# Reviewing a helical minibinder for a Clostridiaceae NUDIX hydrolase

A tyrosine on a strand, offering both a broad ring and a hydrogen-bonding hydroxyl, was the most distinctive residue of the site considered here. The target was a NUDIX-family hydrolase from Clostridiaceae, and the binder was a helical miniprotein of 94 residues.

Target sequence: MIRKSFGNKTEGINYIDRIGAYAIIFSKENKVAVAKTSTGYFLLGGGVESGETDEECIKRECLEEVGISVEVKDFICNGDLYRWSDTLKYYMHSIGNFYLAELVGKVSEPIEEDHELVWLEFEEAYKKLLLEHQAWAIKQALILKNK

Starting binder: MEEELEELREQIEEYRESVKKYKASGLDHKNRRKARRGLKKQFRTIAEMLFDLEEQLDELAEDDNFDERDQNDKDEYDRLQKKFFKIFSEYAQF

In silico complex, binder last:
């Protein structure tokens, strides 16, 4: 299993563990699907809710964020990041499980004014993804995809 | 500080009820996303209250006047903070 830790845990600070599941989706032109938001670019996915699997989380988040249906494929890697979250205004230990996924189709109308599905060239996605462990994960995904 | 701790307690209980409703709901994707935005807003409000109270308690702890009542307030704060993060980590990780 491929695993890597990012960021520096500061002694004496309480970090909230947040377990998330994320989809890495390539187009046929090797572009990467990302969500563009007011605070940055992120992979599609989010926090795993009580009672749901990683696959269920990814499917739910893709539908909620950008209105697409996906098929979840191979697990790629696990990455975690110690950071301050401007969105939540707290110190977070973001734990990500990253999966290859394939776009099945558009299922619903756009749902979020704050989330825009954008397809980026790999190098651009790598540079623009806000969270270091997510950027690392798409690199791992590219390696796996080309095996 | 007692009034602020009471307000914090009430906000955490409202958050707990909001999370419970969210998890029990059969909402379609649009309404589910809207509810999640509400939960994020509640989280931020409580987190700001926690940071403000923690700062106040830290200042009091550096003061020669820190007494048993201040310690009781600190203990209640710690209990409420733990409860809040348990709700977030066990029920909703949005």

All structures and outcomes below were computed, so they are plausible predictions that no experiment has checked. Each trial made mutations in the template, meaning the best binder up to that point. The first template was the starting design, which the model could not place reliably on the target.

## Trial 1: p.Arg32Lys, p.Arg33Tyr, p.Arg44Asp

Together, p.Arg32Lys, p.Arg33Tyr and p.Arg44Asp were predicted to impair binding. They made the binder's second helix less positive, but neither variant nor template had a dependable placement, so no contact could explain the decline.

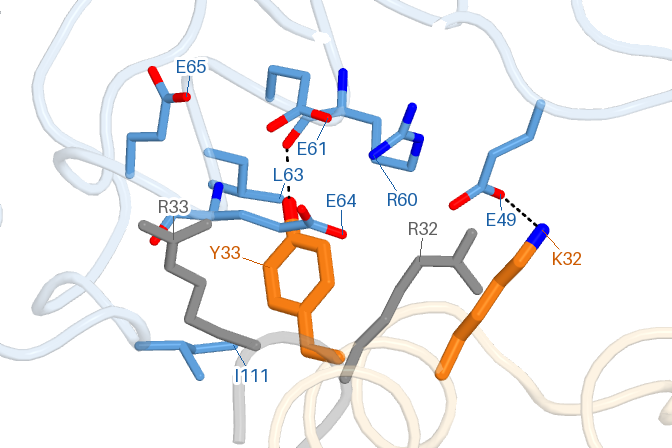
The p.Arg33Tyr and p.Arg32Lys mutations, with old side chains in gray, new ones in orange, and target residues including Glu49, Arg60, Glu64 and Ile111 in blue. These views use one predicted model apiece and draw its polar contacts as dashes; the text counts only contacts that most of the models share.

## Trial 2: p.Tyr22Phe, p.Arg33Glu, p.Phe51Leu, p.Phe85Met

A variant carrying p.Tyr22Phe, p.Arg33Glu, p.Phe51Leu and p.Phe85Met was predicted to bind worse than the template. Spread over all three helices, the mutations removed a hydroxyl, reversed a charge and made two aromatic side chains aliphatic. The binder's position remained uncertain.

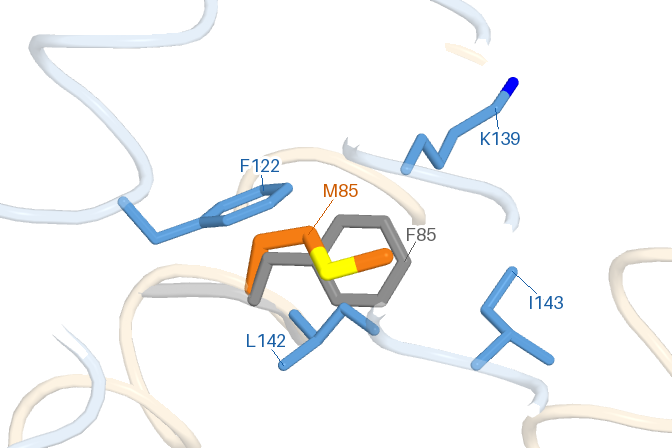
The p.Phe85Met site, with the template overlaid on the variant, beside target Phe122, Lys139, Leu142 and Ile143.

## Trial 3: p.Glu90Thr

On its own, p.Glu90Thr made the design less likely to bind, by the model. Threonine branches close to the backbone and generally suits a helix less well than glutamate, which may have mattered late in the third helix. There was no reliable interface to inspect.

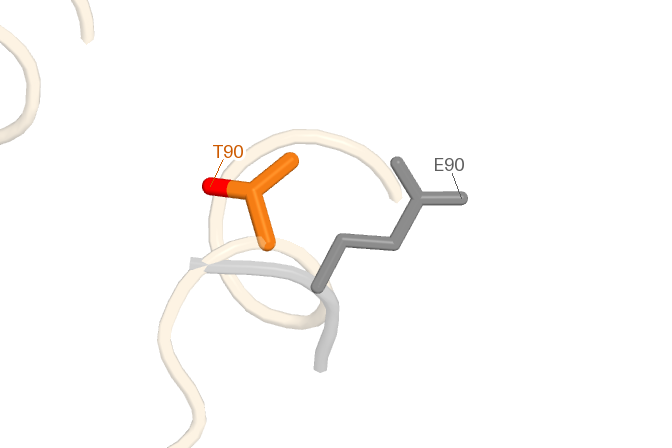
The p.Glu90Thr site, with no target residue near enough to draw.

## Trial 4: p.Phe51Leu, p.Gln81Asn, p.Phe88Pro, p.Gln93Asn

The combination of p.Phe51Leu, p.Gln81Asn, p.Phe88Pro and p.Gln93Asn was predicted to be damaging. It shortened side chains in the second helix, third helix and terminal loop, and put a proline inside the third helix. Proline could have disrupted that helix, although no trustworthy complex emerged to support the idea.

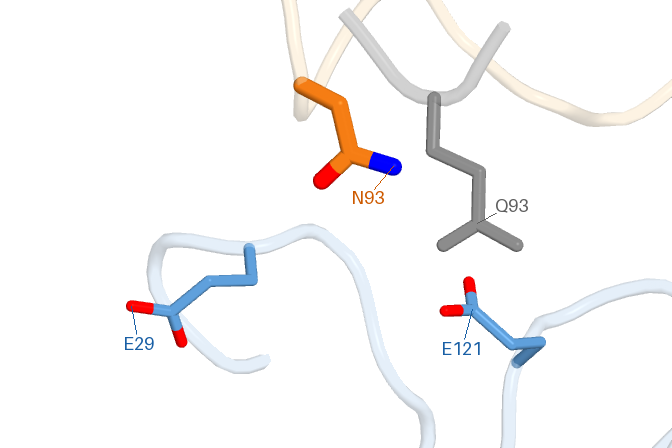
The p.Gln93Asn site, with the template overlaid on the variant, beside target Glu29 and Glu121.

## Trial 5: p.Arg33Lys

With p.Arg33Lys, the design was predicted to bind worse. This second-helix mutation kept the positive charge while exchanging a guanidinium group for an amine. The docking stayed unresolved and the loss unexplained.

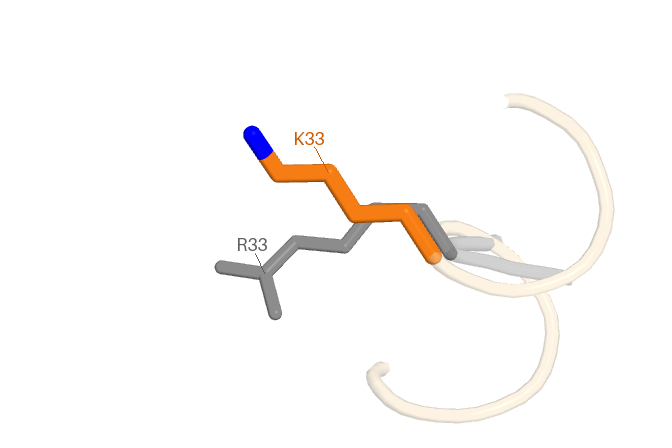
The p.Arg33Lys site in the overlaid binders, with no target residue in drawing range.

## Trial 6: p.Phe94Tyr

At the binder's last residue, p.Phe94Tyr was predicted to impair binding. Adding a hydroxyl to the ring produced no credible interface, and the starting design remained the template.

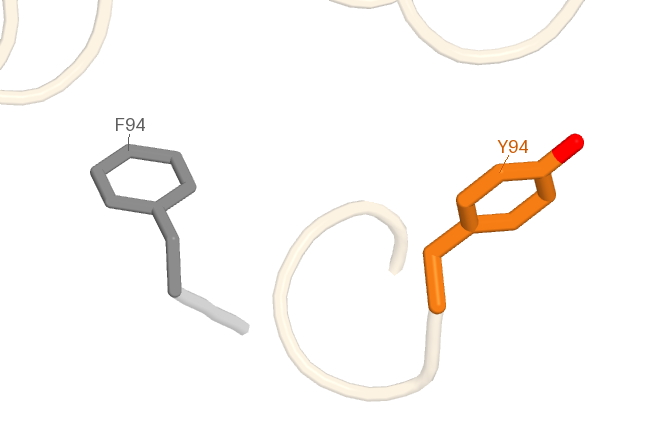
The p.Phe94Tyr site in the overlaid binders, with no target residue close enough to show.

## Trial 7: p.Ala92Pro

In the terminal loop, p.Ala92Pro was predicted to improve binding greatly. The binder now took up a defined position, with its Pro92 resting against target Gly47 and Val48. Proline restricts backbone rotation, so it may have shaped the tail to fit a spot where the target's glycine left the main chain accessible. The gain belonged to this mutation alone, and the variant became the template.

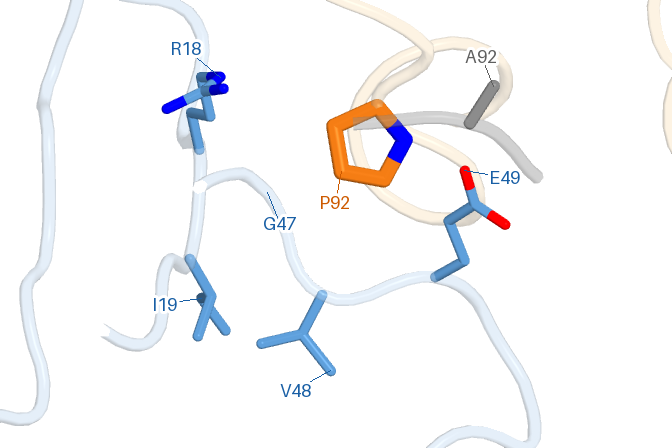
The p.Ala92Pro site with target Arg18, Ile19, Gly47, Val48 and Glu49.

## Trial 8: p.Lys21Ala, p.Ser89Arg, p.Gln93Asn

Adding p.Lys21Ala, p.Ser89Arg and p.Gln93Asn gave a design predicted to bind far better, and all three were carried forward.

Binder Gln93 had made no lasting contact, whereas Asn93 hydrogen-bonded to target Arg18, Glu49 and the backbone of Gly47, against which it also packed. The shorter amide apparently suited this polar patch. It had also appeared in the unfavorable trial 4, but with different companions and without binder Pro92.

In the third helix, binder Arg89 gave up the serine's hydrogen bond to the backbone of target Asp17 and only brushed target Ile19 and Val48. Binder position 21, in the first helix, stayed out of the interface. Elsewhere, the backbone of binder Pro92 gained a hydrogen bond to target Arg18, and binder Glu90 replaced binder Tyr91 against target Ser50. Asn93 offered the likeliest explanation, but its effect was not isolated.

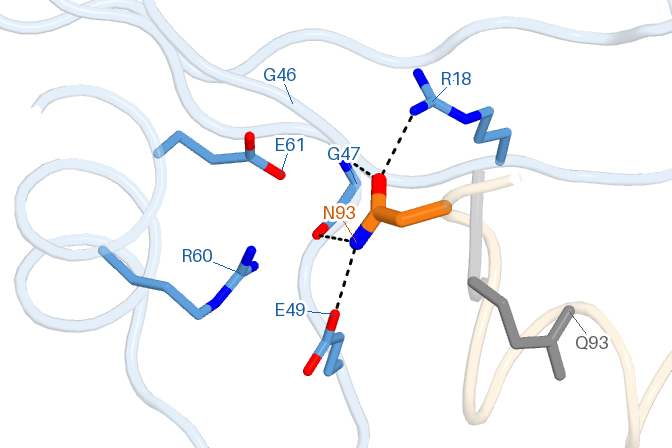
The p.Gln93Asn site with target Arg18, Gly46, Gly47, Glu49, Arg60 and Glu61.

## Trial 9: p.Arg16Glu, p.Phe85His, p.Pro92Gly

The set p.Arg16Glu, p.Phe85His and p.Pro92Gly was predicted to be tolerated, leaving the template in place. Binder position 16 had no steady partner in either form. In the third helix, binder His85 kept the phenylalanine's packing with target Asn14, Ile16 and Tyr90, lost target Tyr15 and added a hydrogen bond to Tyr90.

Binder Gly92 lost all the proline's contacts, and its neighbors lost contacts with target Glu49 and Ser50. New hydrogen bonds from binder Tyr22 and His29 to target Glu49 and Glu64, respectively, may have compensated. Glycine might also have permitted a turn that alanine disfavored.

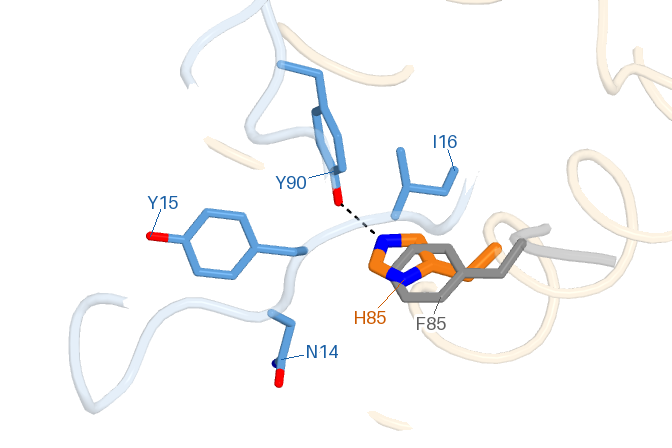
The p.Phe85His site with target Asn14, Tyr15, Ile16 and Tyr90.

## Trial 10: p.Arg33Asn, p.Gln81Trp, p.Pro92Leu

With p.Arg33Asn, p.Gln81Trp and p.Pro92Leu, the design was far less likely to bind, by the model, and was set aside. It no longer had a reliable placement. In the template, binder Arg33 had formed a salt bridge with target Glu113, binder Gln81 had hydrogen-bonded to target Asn14 and Tyr90, and binder Pro92 had seated the tail. The lost charge, the bulky tryptophan or an altered loop shape could each have contributed.

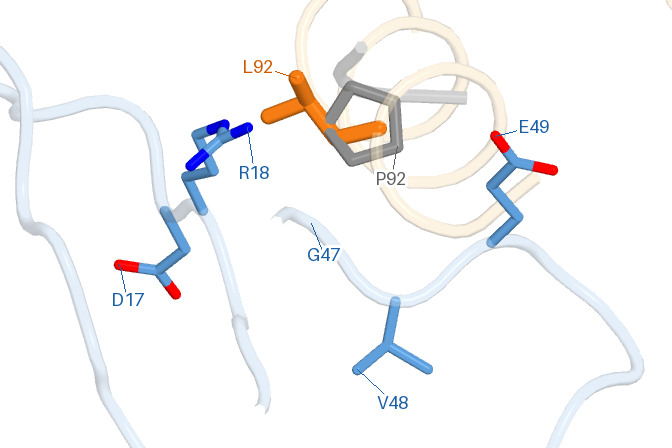
The p.Pro92Leu site in the overlaid binders, with target Asp17, Arg18, Gly47, Val48 and Glu49.

## Trial 11: p.Ile46Val, p.Phe51Asn, p.Glu54Lys, p.Phe85His

Jointly, p.Ile46Val, p.Phe51Asn, p.Glu54Lys and p.Phe85His were predicted to be advantageous, and this variant became the template.

In the second helix, binder Phe51 had lain against target Trp84, Tyr90 and Tyr91, and asparagine traded that packing for a hydrogen bond to the backbone of target Lys89. Binder Glu54 had only grazed target Gly12. Lysine, which can donate to a carbonyl, hydrogen-bonded to that residue's backbone and lay along target Ile13. Binder His85 again bonded to target Tyr90, while binder position 46 remained outside the interface.

Binder Lys40 and Glu48 also gained packing against target Leu88 and Lys89, respectively. Against this, binder Phe88 and Glu90 lost packing with target Leu88 and Ser50, and binder Arg44 came near the similarly charged target Lys89. The added hydrogen bonds may have outweighed these costs, though no single mutation could be credited.

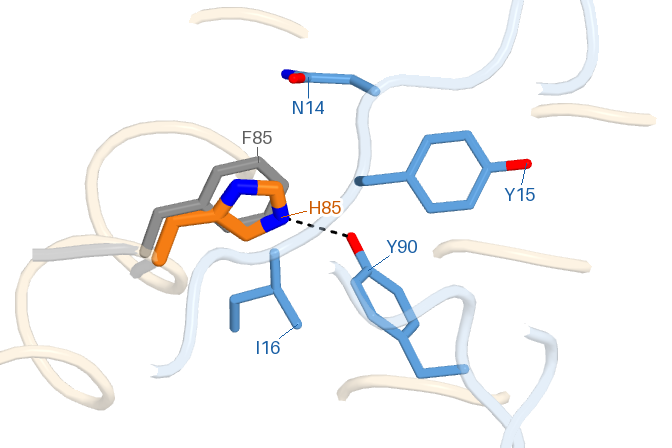
The p.Phe85His mutation among target Asn14, Tyr15, Ile16 and Tyr90.

## Trial 12: p.Asn31Gly, p.Asn51His, p.Arg89Lys

After p.Asn31Gly, p.Asn51His and p.Arg89Lys, the design was predicted to bind about as well as the template, which was retained. Binder position 31 made no steady contact, and binder position 89 stayed peripheral. Binder His51 lost the asparagine's bond to the target Lys89 backbone, and binder Lys54 lost its bond to target Gly12. Those bonds therefore seemed dispensable, perhaps offset by new packing against target Thr87 and Leu88.

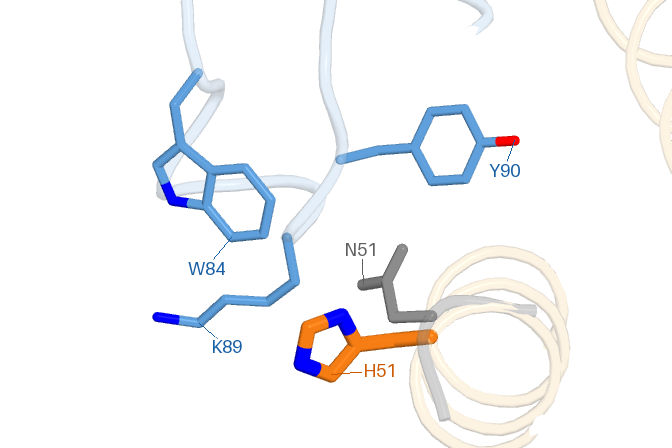
The p.Asn51His site with target Trp84, Lys89 and Tyr90.

## Trial 13: p.Arg33Asn, p.His85Leu, p.Arg89Lys, p.Tyr91Arg

Combining p.Arg33Asn, p.His85Leu, p.Arg89Lys and p.Tyr91Arg was predicted to impair binding severely, and none was kept. Binder Leu85 preserved the histidine's packing but could not hydrogen-bond to target Tyr90, which also lost contact with binder Leu50. Binder Arg91 gave up the tyrosine's packing against target Glu49, binder Lys89 found no steady partner, and the salt bridge from binder Arg32 to target Glu64 disappeared.

There were gains too, including hydrogen bonds from binder Asn33 to target Glu64 and Glu112, so the contacts explained the size of the drop only partly. A looser hold on target Tyr90 was one plausible cause.

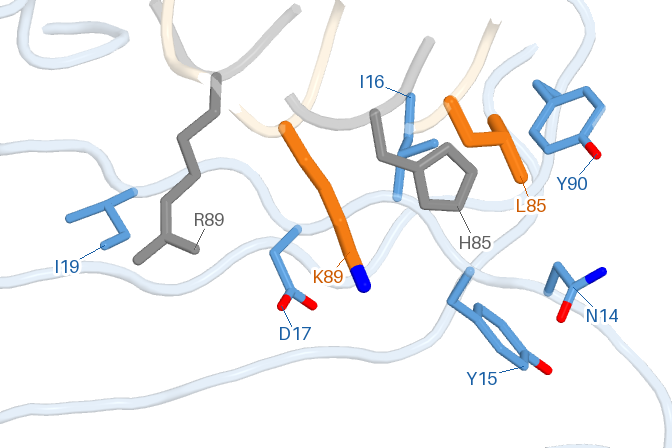
The p.His85Leu and p.Arg89Lys sites with target Asn14, Tyr15, Ile16, Asp17, Ile19 and Tyr90.

## Trial 14: p.His29Ile, p.Gln81His, p.Glu90Gln

The mutations p.His29Ile, p.Gln81His and p.Glu90Gln were predicted to be neutral overall and were not adopted. Binder Ile29 lost the histidine's contact with target Ile111. Binder His81 still lay against target Asn14 but lacked the glutamine's hydrogen bonds, suggesting that they were not essential. Binder Gln90 kept the main-chain hydrogen bond with target Ser50, an interaction that did not involve the side chain.

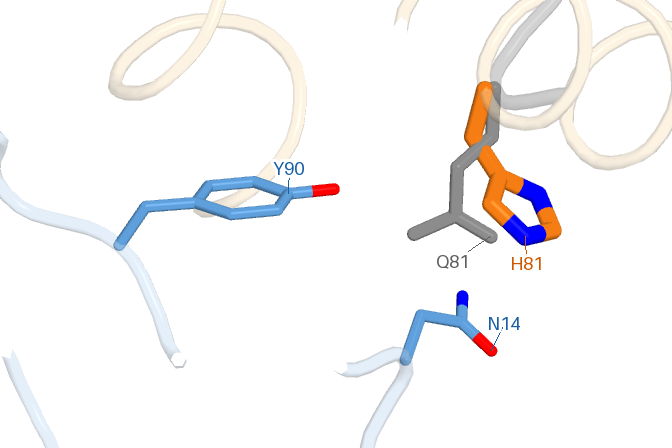
The p.Gln81His site with target Asn14 and Tyr90.

## Trial 15: p.Lys54His

Tested alone, p.Lys54His was predicted to be tolerated, and the template stood. Histidine only skimmed target Gly12 and Ile13, where lysine had bonded and packed. Binder Phe84 lost contact with target Ile16, while binder Arg44 no longer sat close to the charge of target Lys89. As in trial 12, the lysine's hydrogen bond appeared to matter little.

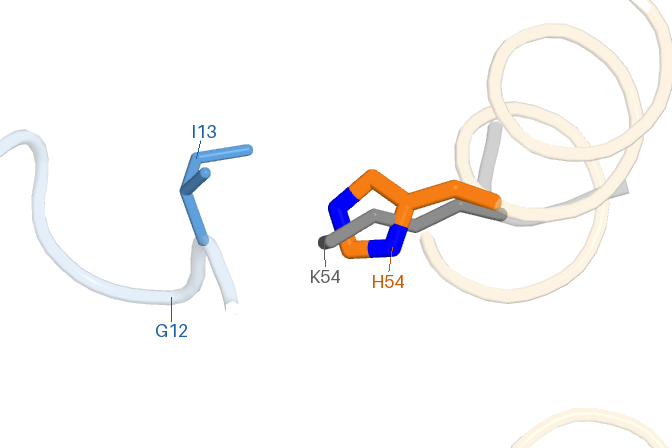
The p.Lys54His site with target Gly12 and Ile13.

## Trial 16: p.His29Asn, p.Phe43Tyr, p.Arg44Glu, p.Phe84Tyr

The group p.His29Asn, p.Phe43Tyr, p.Arg44Glu and p.Phe84Tyr was predicted to be highly damaging and was discarded. The model could no longer position the binder with confidence.

In the template, binder Phe43 and Phe84 had both pressed against target Ile16 and Tyr90, so added hydroxyls may have been hard to bury. Binder Arg44 had bonded to the backbone of target Thr87 and lain along target Leu88 and Lys89. Glutamate might have complemented that lysine's charge, but could not donate the same hydrogen bond. Binder His29 had touched target Ile111. These possible causes could not be separated.

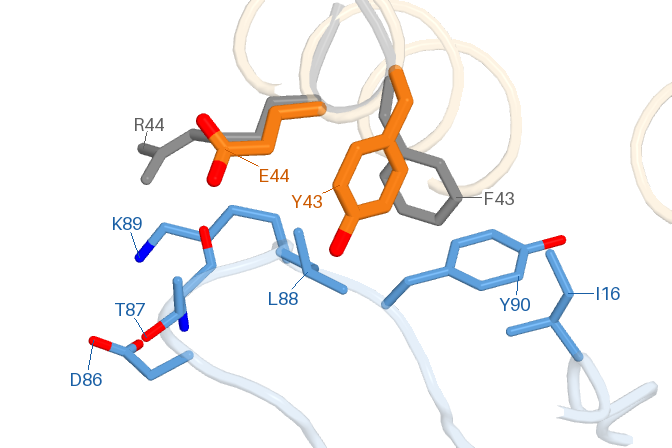
The p.Phe43Tyr and p.Arg44Glu sites in the overlaid binders, with target Ile16, Asp86, Thr87, Leu88, Lys89 and Tyr90.

## The resulting design

The best design came from trial 11. It had a confidently modelled interface and was predicted to bind far better than the start. It carried p.Lys21Ala, p.Ile46Val, p.Phe51Asn, p.Glu54Lys, p.Phe85His, p.Ser89Arg, p.Ala92Pro and p.Gln93Asn.

Final binder: MEEELEELREQIEEYRESVKAYKASGLDHKNRRKARRGLKKQFRTVAEMLNDLKEQLDELAEDDNFDERDQNDKDEYDRLQKKFHKIFREYPNF

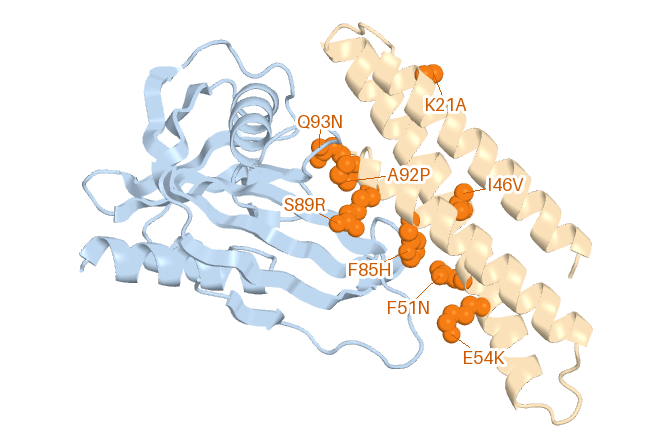
The whole final complex, with the target in pale blue, the binder in pale orange and side chains that differ from the start as orange spheres.

## What this target wants from a binder

The predictions favored a tail fitted against target Arg18 and Gly47 to Ser50. Binder Pro92 gave the only gain traced to a single mutation, and binder Asn93 supplied a short amide that bonded to target Arg18, Gly47, Glu49 and Glu61.

Around target Tyr90 and Ile16, they favored nonpolar side chains at binder positions 43, 47, 50, 84 and 88, with a ring at 85, which in the best design was a hydrogen-bonding histidine. Binder Arg32 and Arg36 provided positive charge for target Glu64, and binder Arg44 reached the backbone of target Thr87. Binder positions 51, 54 and 89 appeared more forgiving.

The changes to avoid, by the model, were the combinations that put leucine at binder position 92 with tryptophan at 81, leucine at 85 with arginine at 91 (both sets also had asparagine at 33), or tyrosines at 43 and 84 with glutamate at 44. Each warning applies to the group, since none of those mutations was tried alone.